A glycine sits on one of the helices of the target, a bacterial DUF3291 domain-containing protein, and its lack of a side chain leaves the backbone open to a partner. A 65-residue minibinder lays two helices across this spot and a neighboring target helix. All structures here are models, and every effect on binding is predicted from them rather than measured.

Target: MAEINIAKMKAPLDSPLLKEFVDFLEPINKLADESPGFVWRLKDDDGSSAANIESPLEDDMMLINMSVWENLTSLKDFAYGTVHSYFVRDGRKWFERMKSPHMVLWWVDSDHIPTIEEALSKLRHIEEYGPTSDAFNFKKVFNSIGEEI

Starting binder: MSIPEIALKSMREEIKKGNAVNFEAYAIAFEFQADYAIEQGKDPSELIAEFERIYAEFEREILNQ

Predicted structure:
């Protein structure tokens, strides 16, 4: 199962404003790596902007985080119990409020590592149609055969 | 090992390294995991008790040096 989230920084990643957020990335990424059901994460941009992502969402101030997990439970246990809670509590310190969807979940085949382009197409899908079996969120969840659960 | 147990182990390791920033990151992660466990209907009381002991050790070892 794949997850992407995007966030718009209030200042550059190397700025004093973002220092607290950046200081937490290494320990949180290590915790993800050690968590049950972890498969893969985007490492080169774990706190850096992927500034030249081929899309109209291309913005030096946009952070991209993407990961793959064995199943929904493993992803939810880490993301909802750690990363999501950081953003709910402290995200307004570092990130601007986004009107459009900024997080999406989707199923990937075994051994498939998603590209950023694939993930951005999933974000556009959930923005246009809301949660479906092709792209969804934690509020409306689908299993790997497309059934709502 | 569960995620909150991994966080506690990592907190102990950071005390030994003297890394207060990483310690606080793992402590915050533990607190979120404890809240998540409660939402799931679990009882993290023993893990929370251990967290408080580790945090008291951190305060003594780092703040008193």
């Amino acid at each position: 199962m794949a997850e992407i989230n995007i966030a718009k920084m209030k200042a550059p990643l190397d700025s004093p404003l973002l220092k607290e957020f950046v200081d937490f990335l290494e320990p949180i990424n290590k915790l993800a790596d050690e968590s049950p059901g972890f498969v893969w994460r985007l490492k080169d941009d774990d706190g850096s902007s992927a500034a030249n992502i081929e899309s109209p969402l291309e913005d030096d101030m946009m952070l991209i985080n993407m990961s793959v997990w064995e199943n929904l439970t493993s992803l939810k246990d880490f993301a909802y119990g750690t990363v999501h809670s950081y953003f709910v509590r402290d995200g307004r310190k570092w990130f601007e409020r986004m009107k459009s969807p900024h997080m999406v979940l989707w199923w990937v085949d075994s051994d498939h590592i998603p590209t950023i382009e694939e993930a951005l197409s999933k974000l556009r899908h959930i923005e246009e149609y809301g949660p479906t079996s092709d792209a969804f969120n934690f509020k409306k969840v689908f299993n790997s055969i497309g059934e709502e659960i | 090992m569960s995620i909150p147990e991994i966080a506690l182990k990592s907190m102990r390791e950071e005390i030994k390294k003297g890394n207060a920033v990483n310690f606080e990151a793992y402590a915050i992660a533990f607190e979120f995991q404890a809240d998540y466990a409660i939402e799931q209907g679990k009882d993290p009381s023993e893990l929370i008790a251990e967290f408080e002991r580790i945090y008291a050790e951190f305060e003594r070892e780092i703040l008193n040096q």

Each substitution is made in the current lead, the best binder so far, beginning with the starting sequence.

## Mutant 1: I6S

I6, on the binder's first helix, rests against target L31 and E34. The predicted outcome of I6S is a large loss of binding. The mutant cannot be placed reliably on the target, probably because serine is too small and polar to cover L31.

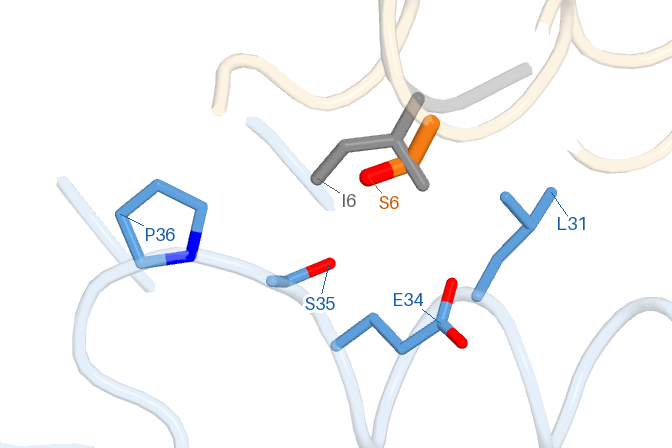
I6S is shown with the old side chain gray, the new one orange, and target L31, E34 and S35 blue. Only one of the repeated predictions is pictured each time, with dashes for its possible hydrogen bonds; the description keeps to bonds found in a majority of the models.

## Mutant 2: F32N

F32, on the binder's second helix, lies against target S85, Y86 and R89. With F32N, the modelled interaction roughly keeps the strength of the current lead. Asparagine touches target T82 and hydrogen-bonds to its backbone, which may offset the lost ring contacts. The substitution is not kept.

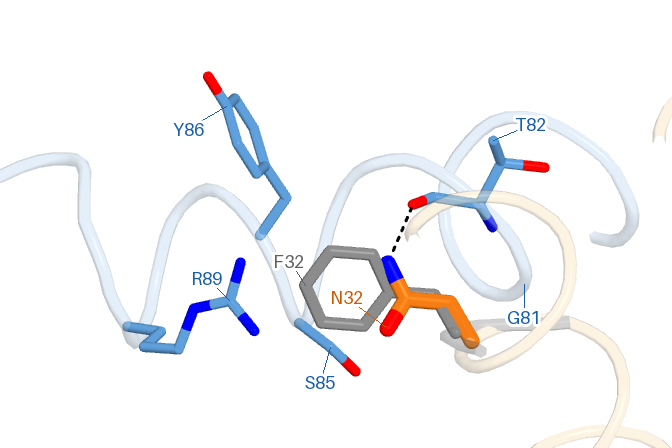
F32N is shown with target T82, S85, Y86 and R89.

## Mutant 3: A7M

A7, on the binder's first helix, only grazes target L31. Following A7M, predicted binding is sharply reduced. No dependable bound arrangement emerges, suggesting that there is too little room here for a long side chain.

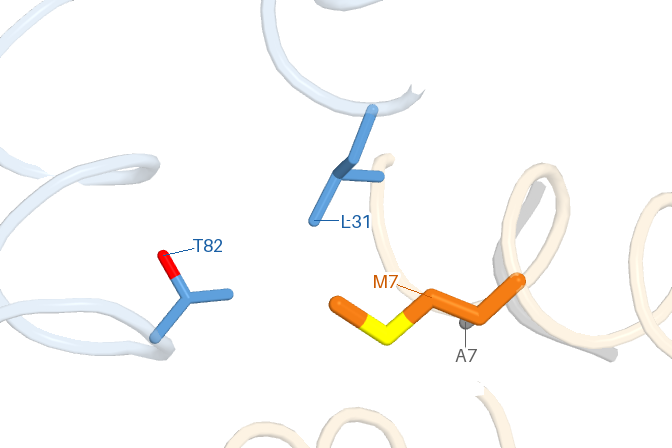
A7M appears beside target L31 and T82.

## Mutant 4: A29E

A29, on the binder's second helix, lightly brushes target I28, L31, G81 and T82. If A29E is introduced, the computed verdict for binding is severe impairment. The binder's placement becomes uncertain, plausibly because burying a charge in these largely nonpolar surroundings is costly.

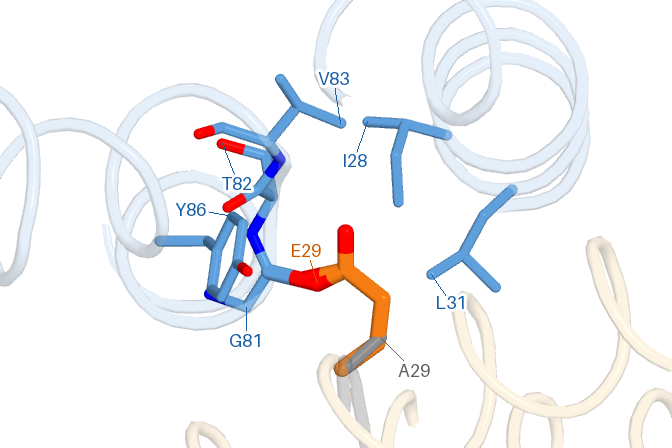
A29E is drawn among target I28, L31, G81 and T82.

## Mutant 5: I3S

Binder I3 bridges both sides of the site, contacting target L31, S35, D77 and F78. The binder with I3S is expected to bind far less avidly than the current lead. It yields no trustworthy model of the complex, and serine presumably leaves the space between L31 and F78 unfilled.

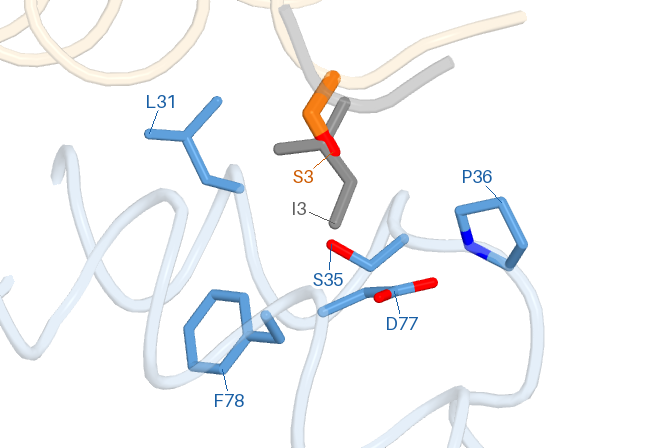
I3S is shown with target L31, S35, D77 and F78.

## Mutant 6: F32Y

F32Y adds a hydroxyl to the binder ring that meets target S85, Y86 and R89. The model suggests that this hinders recognition of the target. Tyrosine keeps those contacts and also reaches target G81 and T82, but binder Q33 loses its hydrogen bond to T82. The extra bulk may disturb the neighboring fit.

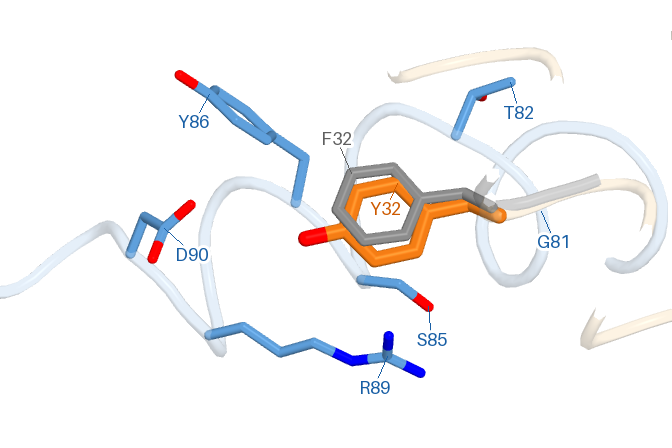
F32Y appears with target G81, T82, S85, Y86 and R89.

## Mutant 7: A29M

A29M lengthens the binder side chain that just reaches target I28, L31, G81 and T82. The predicted outcome is a gain in binding. Methionine nestles among target F24, P27, I28, L31 and T82, although binder Q33 loses its hydrogen bond to T82. A flexible, uncharged chain apparently fills a hollow that alanine leaves empty and glutamate does not suit. This mutant becomes the current lead.

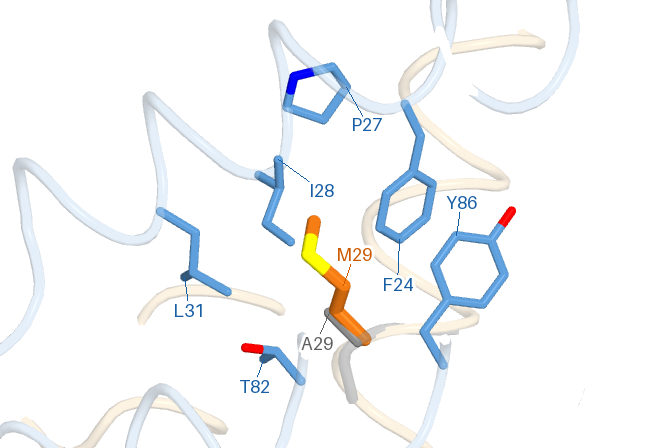
A29M is drawn among target F24, P27, I28, L31 and T82.

## Mutant 8: S10H

S10, on the binder's first helix, makes only glancing contact with target E34. With S10H, the modelled interaction gains strength over the current lead. Histidine hydrogen-bonds to E34 and leans on target K30, so its longer polar reach is the likely benefit. K30 also loses both a salt bridge to binder E13 and an unfavorable closeness to binder K17. S10H is carried forward with A29M.

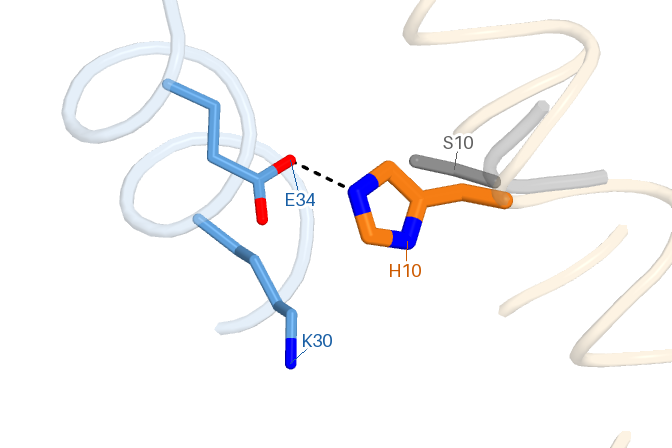
S10H is shown with target K30 and E34.

## Mutant 9: Q33L

Binder Q33 sits against target G81 and hydrogen-bonds to the backbone of both D77 and G81. Following Q33L, predicted binding is reduced. Leucine touches target G81 and T82 and retains the hydrogen bond between the two backbones at G81. Its side chain cannot form hydrogen bonds, which probably explains the loss.

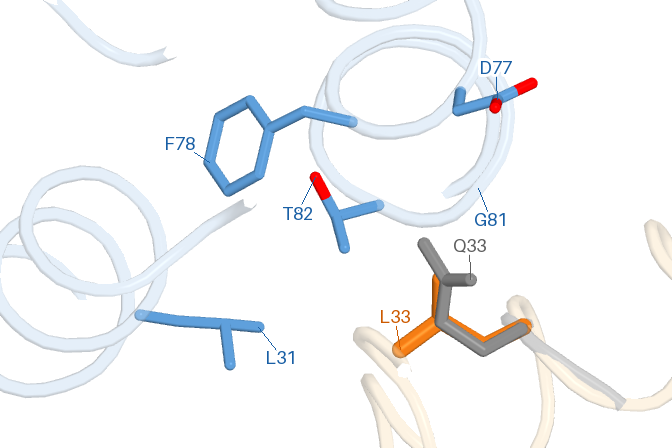
Q33L appears beside target D77, G81 and T82.

## Mutant 10: I3Q

I3Q puts an amide where binder isoleucine meets target L31, S35, D77 and F78. If it is introduced, the computed verdict is greatly impaired binding. Glutamine hydrogen-bonds to S35 and still touches F78, but leaves L31 and D77. Binder Q33 also trades its bond to the D77 backbone for one to target T82. As with serine, a polar group seems a poor replacement for branched hydrocarbon.

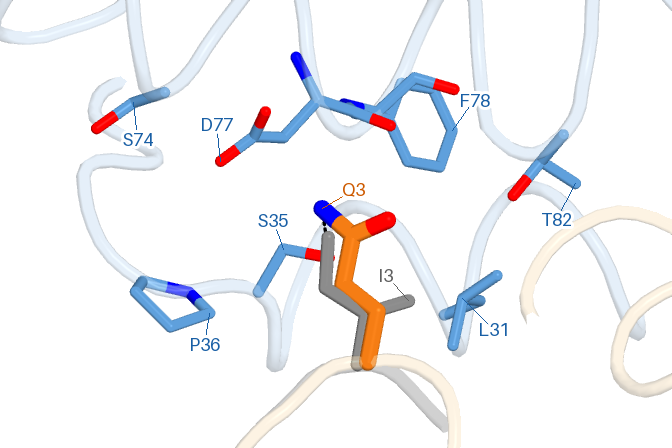
I3Q is drawn with target L31, S35, D77 and F78.

## Mutant 11: Y26H

Y26, on the binder's second helix, rests on target P27. The binder with Y26H is expected to bind less avidly than the current lead. Histidine still touches P27, while target K30 regains its attraction to binder E13 and its repulsion from binder K17. The contacts give no clear explanation, though the larger tyrosine ring may cover proline better.

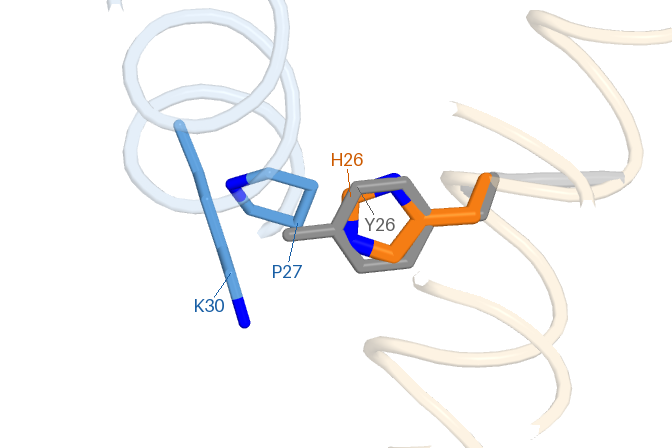
Y26H is shown with target P27 and K30.

## Mutant 12: F32L

In the current lead, binder F32 contacts target T82, S85, Y86 and R89. The model suggests that F32L enhances recognition of the target. Leucine touches only S85 and Y86, while binder Q33 regains its hydrogen bond to T82 and gives up some contact with target G81. A compact nonpolar side chain may let its neighbor settle more favorably. F32L joins A29M and S10H in the current lead.

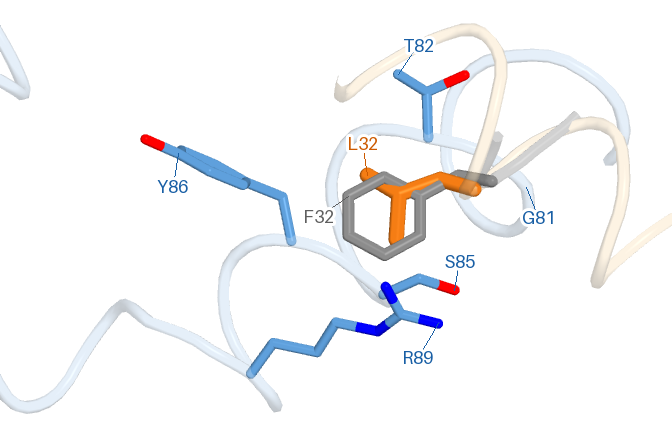
F32L appears with target T82, S85, Y86 and R89.

## Mutant 13: L32H

L32H replaces the binder leucine that lies on target S85 and Y86. The predicted outcome is a large loss of binding. Histidine keeps only S85, and binder Q33 shifts back toward target G81, losing its bond to T82. This polar ring seems to surrender hydrophobic contact without the compensating hydrogen bond that asparagine finds.

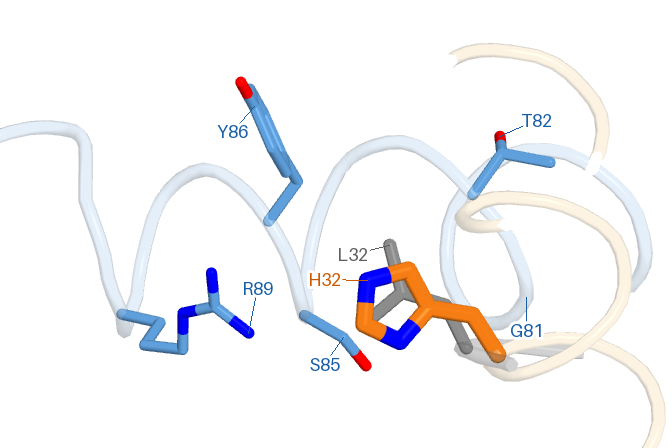
L32H is drawn with target G81, T82, S85 and Y86.

## Mutant 14: Q33S

Binder Q33 now hydrogen-bonds to target T82 and to the backbone of D77 and G81. With Q33S, the modelled interaction loses much strength against the current lead. Serine makes only a backbone-to-backbone bond with G81. Binder M29 also loses contact with T82, and binder Y36 its hydrogen bond to D77. The position apparently needs both reach and polarity, and neither serine nor leucine offers both.

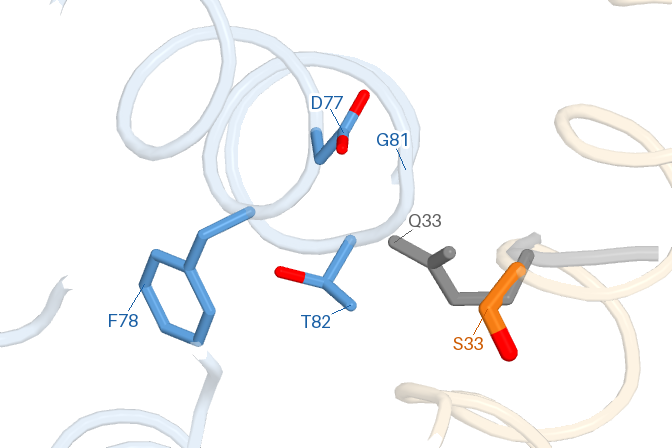
Q33S is shown with target D77, G81 and T82.

## Mutant 15: I6M

I6M puts an unbranched chain where binder isoleucine touches target L31 and E34. Following this substitution, predicted binding is reduced. Methionine contacts target E34 and S35 but leaves L31, and binder K9 loses its salt bridge to E34. Together with I6S, this suggests that covering L31 depends on shape as well as hydrophobicity.

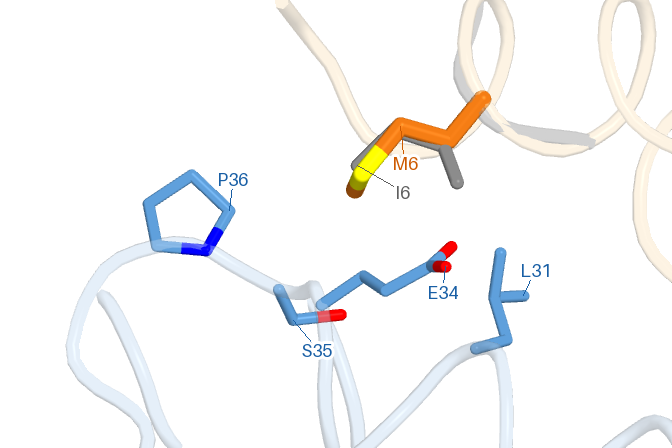
I6M appears beside target L31, E34 and S35.

## Mutant 16: Y36A

Y36, on the binder's second helix, lies across target D77, Y80 and G81 and hydrogen-bonds to D77. If Y36A is introduced, the computed verdict for binding is severe impairment. Alanine scarcely reaches G81, and closer contact between binder Q33 and G81 evidently cannot compensate. Both ring and hydroxyl may matter, but this mutant does not separate them.

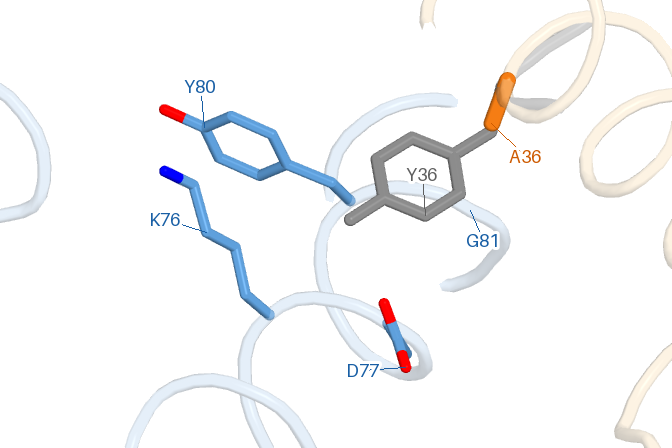
Y36A is drawn with target D77, Y80 and G81.

## The final design

The best design overall carries S10H, A29M and F32L. Its interface is modelled with confidence, and it is predicted to bind far better than the starting binder.

Final binder: MSIPEIALKHMREEIKKGNAVNFEAYAIMFELQADYAIEQGKDPSELIAEFERIYAEFEREILNQ

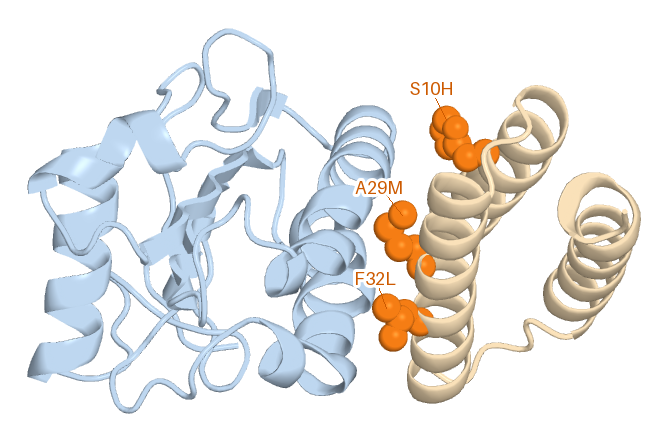
The final complex shows the target in pale blue and the binder in pale orange, with the side chains changed from the start as orange spheres.

Against this target, the predictions favor a closely fitted hydrophobic core around target L31. The binder supplies it with branched I3 and I6 and a long, uncharged M29, while position 7 stays small. Nearby, binder Y26 covers target P27, and leucine is the best residue tried at binder position 32, against target S85 and Y86.

Around that core, the predictions favor polar groups with enough reach. Binder Q33 bonds to the target backbone at D77 and G81, binder Y36 covers and bonds to target D77, and binder H10 bonds to target E34.

They disfavor polar residues at binder position 3, serine or methionine at 6, bulk at 7, histidine at 26, negative charge at 29 and polar rings at 32, as well as removal of the amide at 33 or the tyrosine side chain at 36.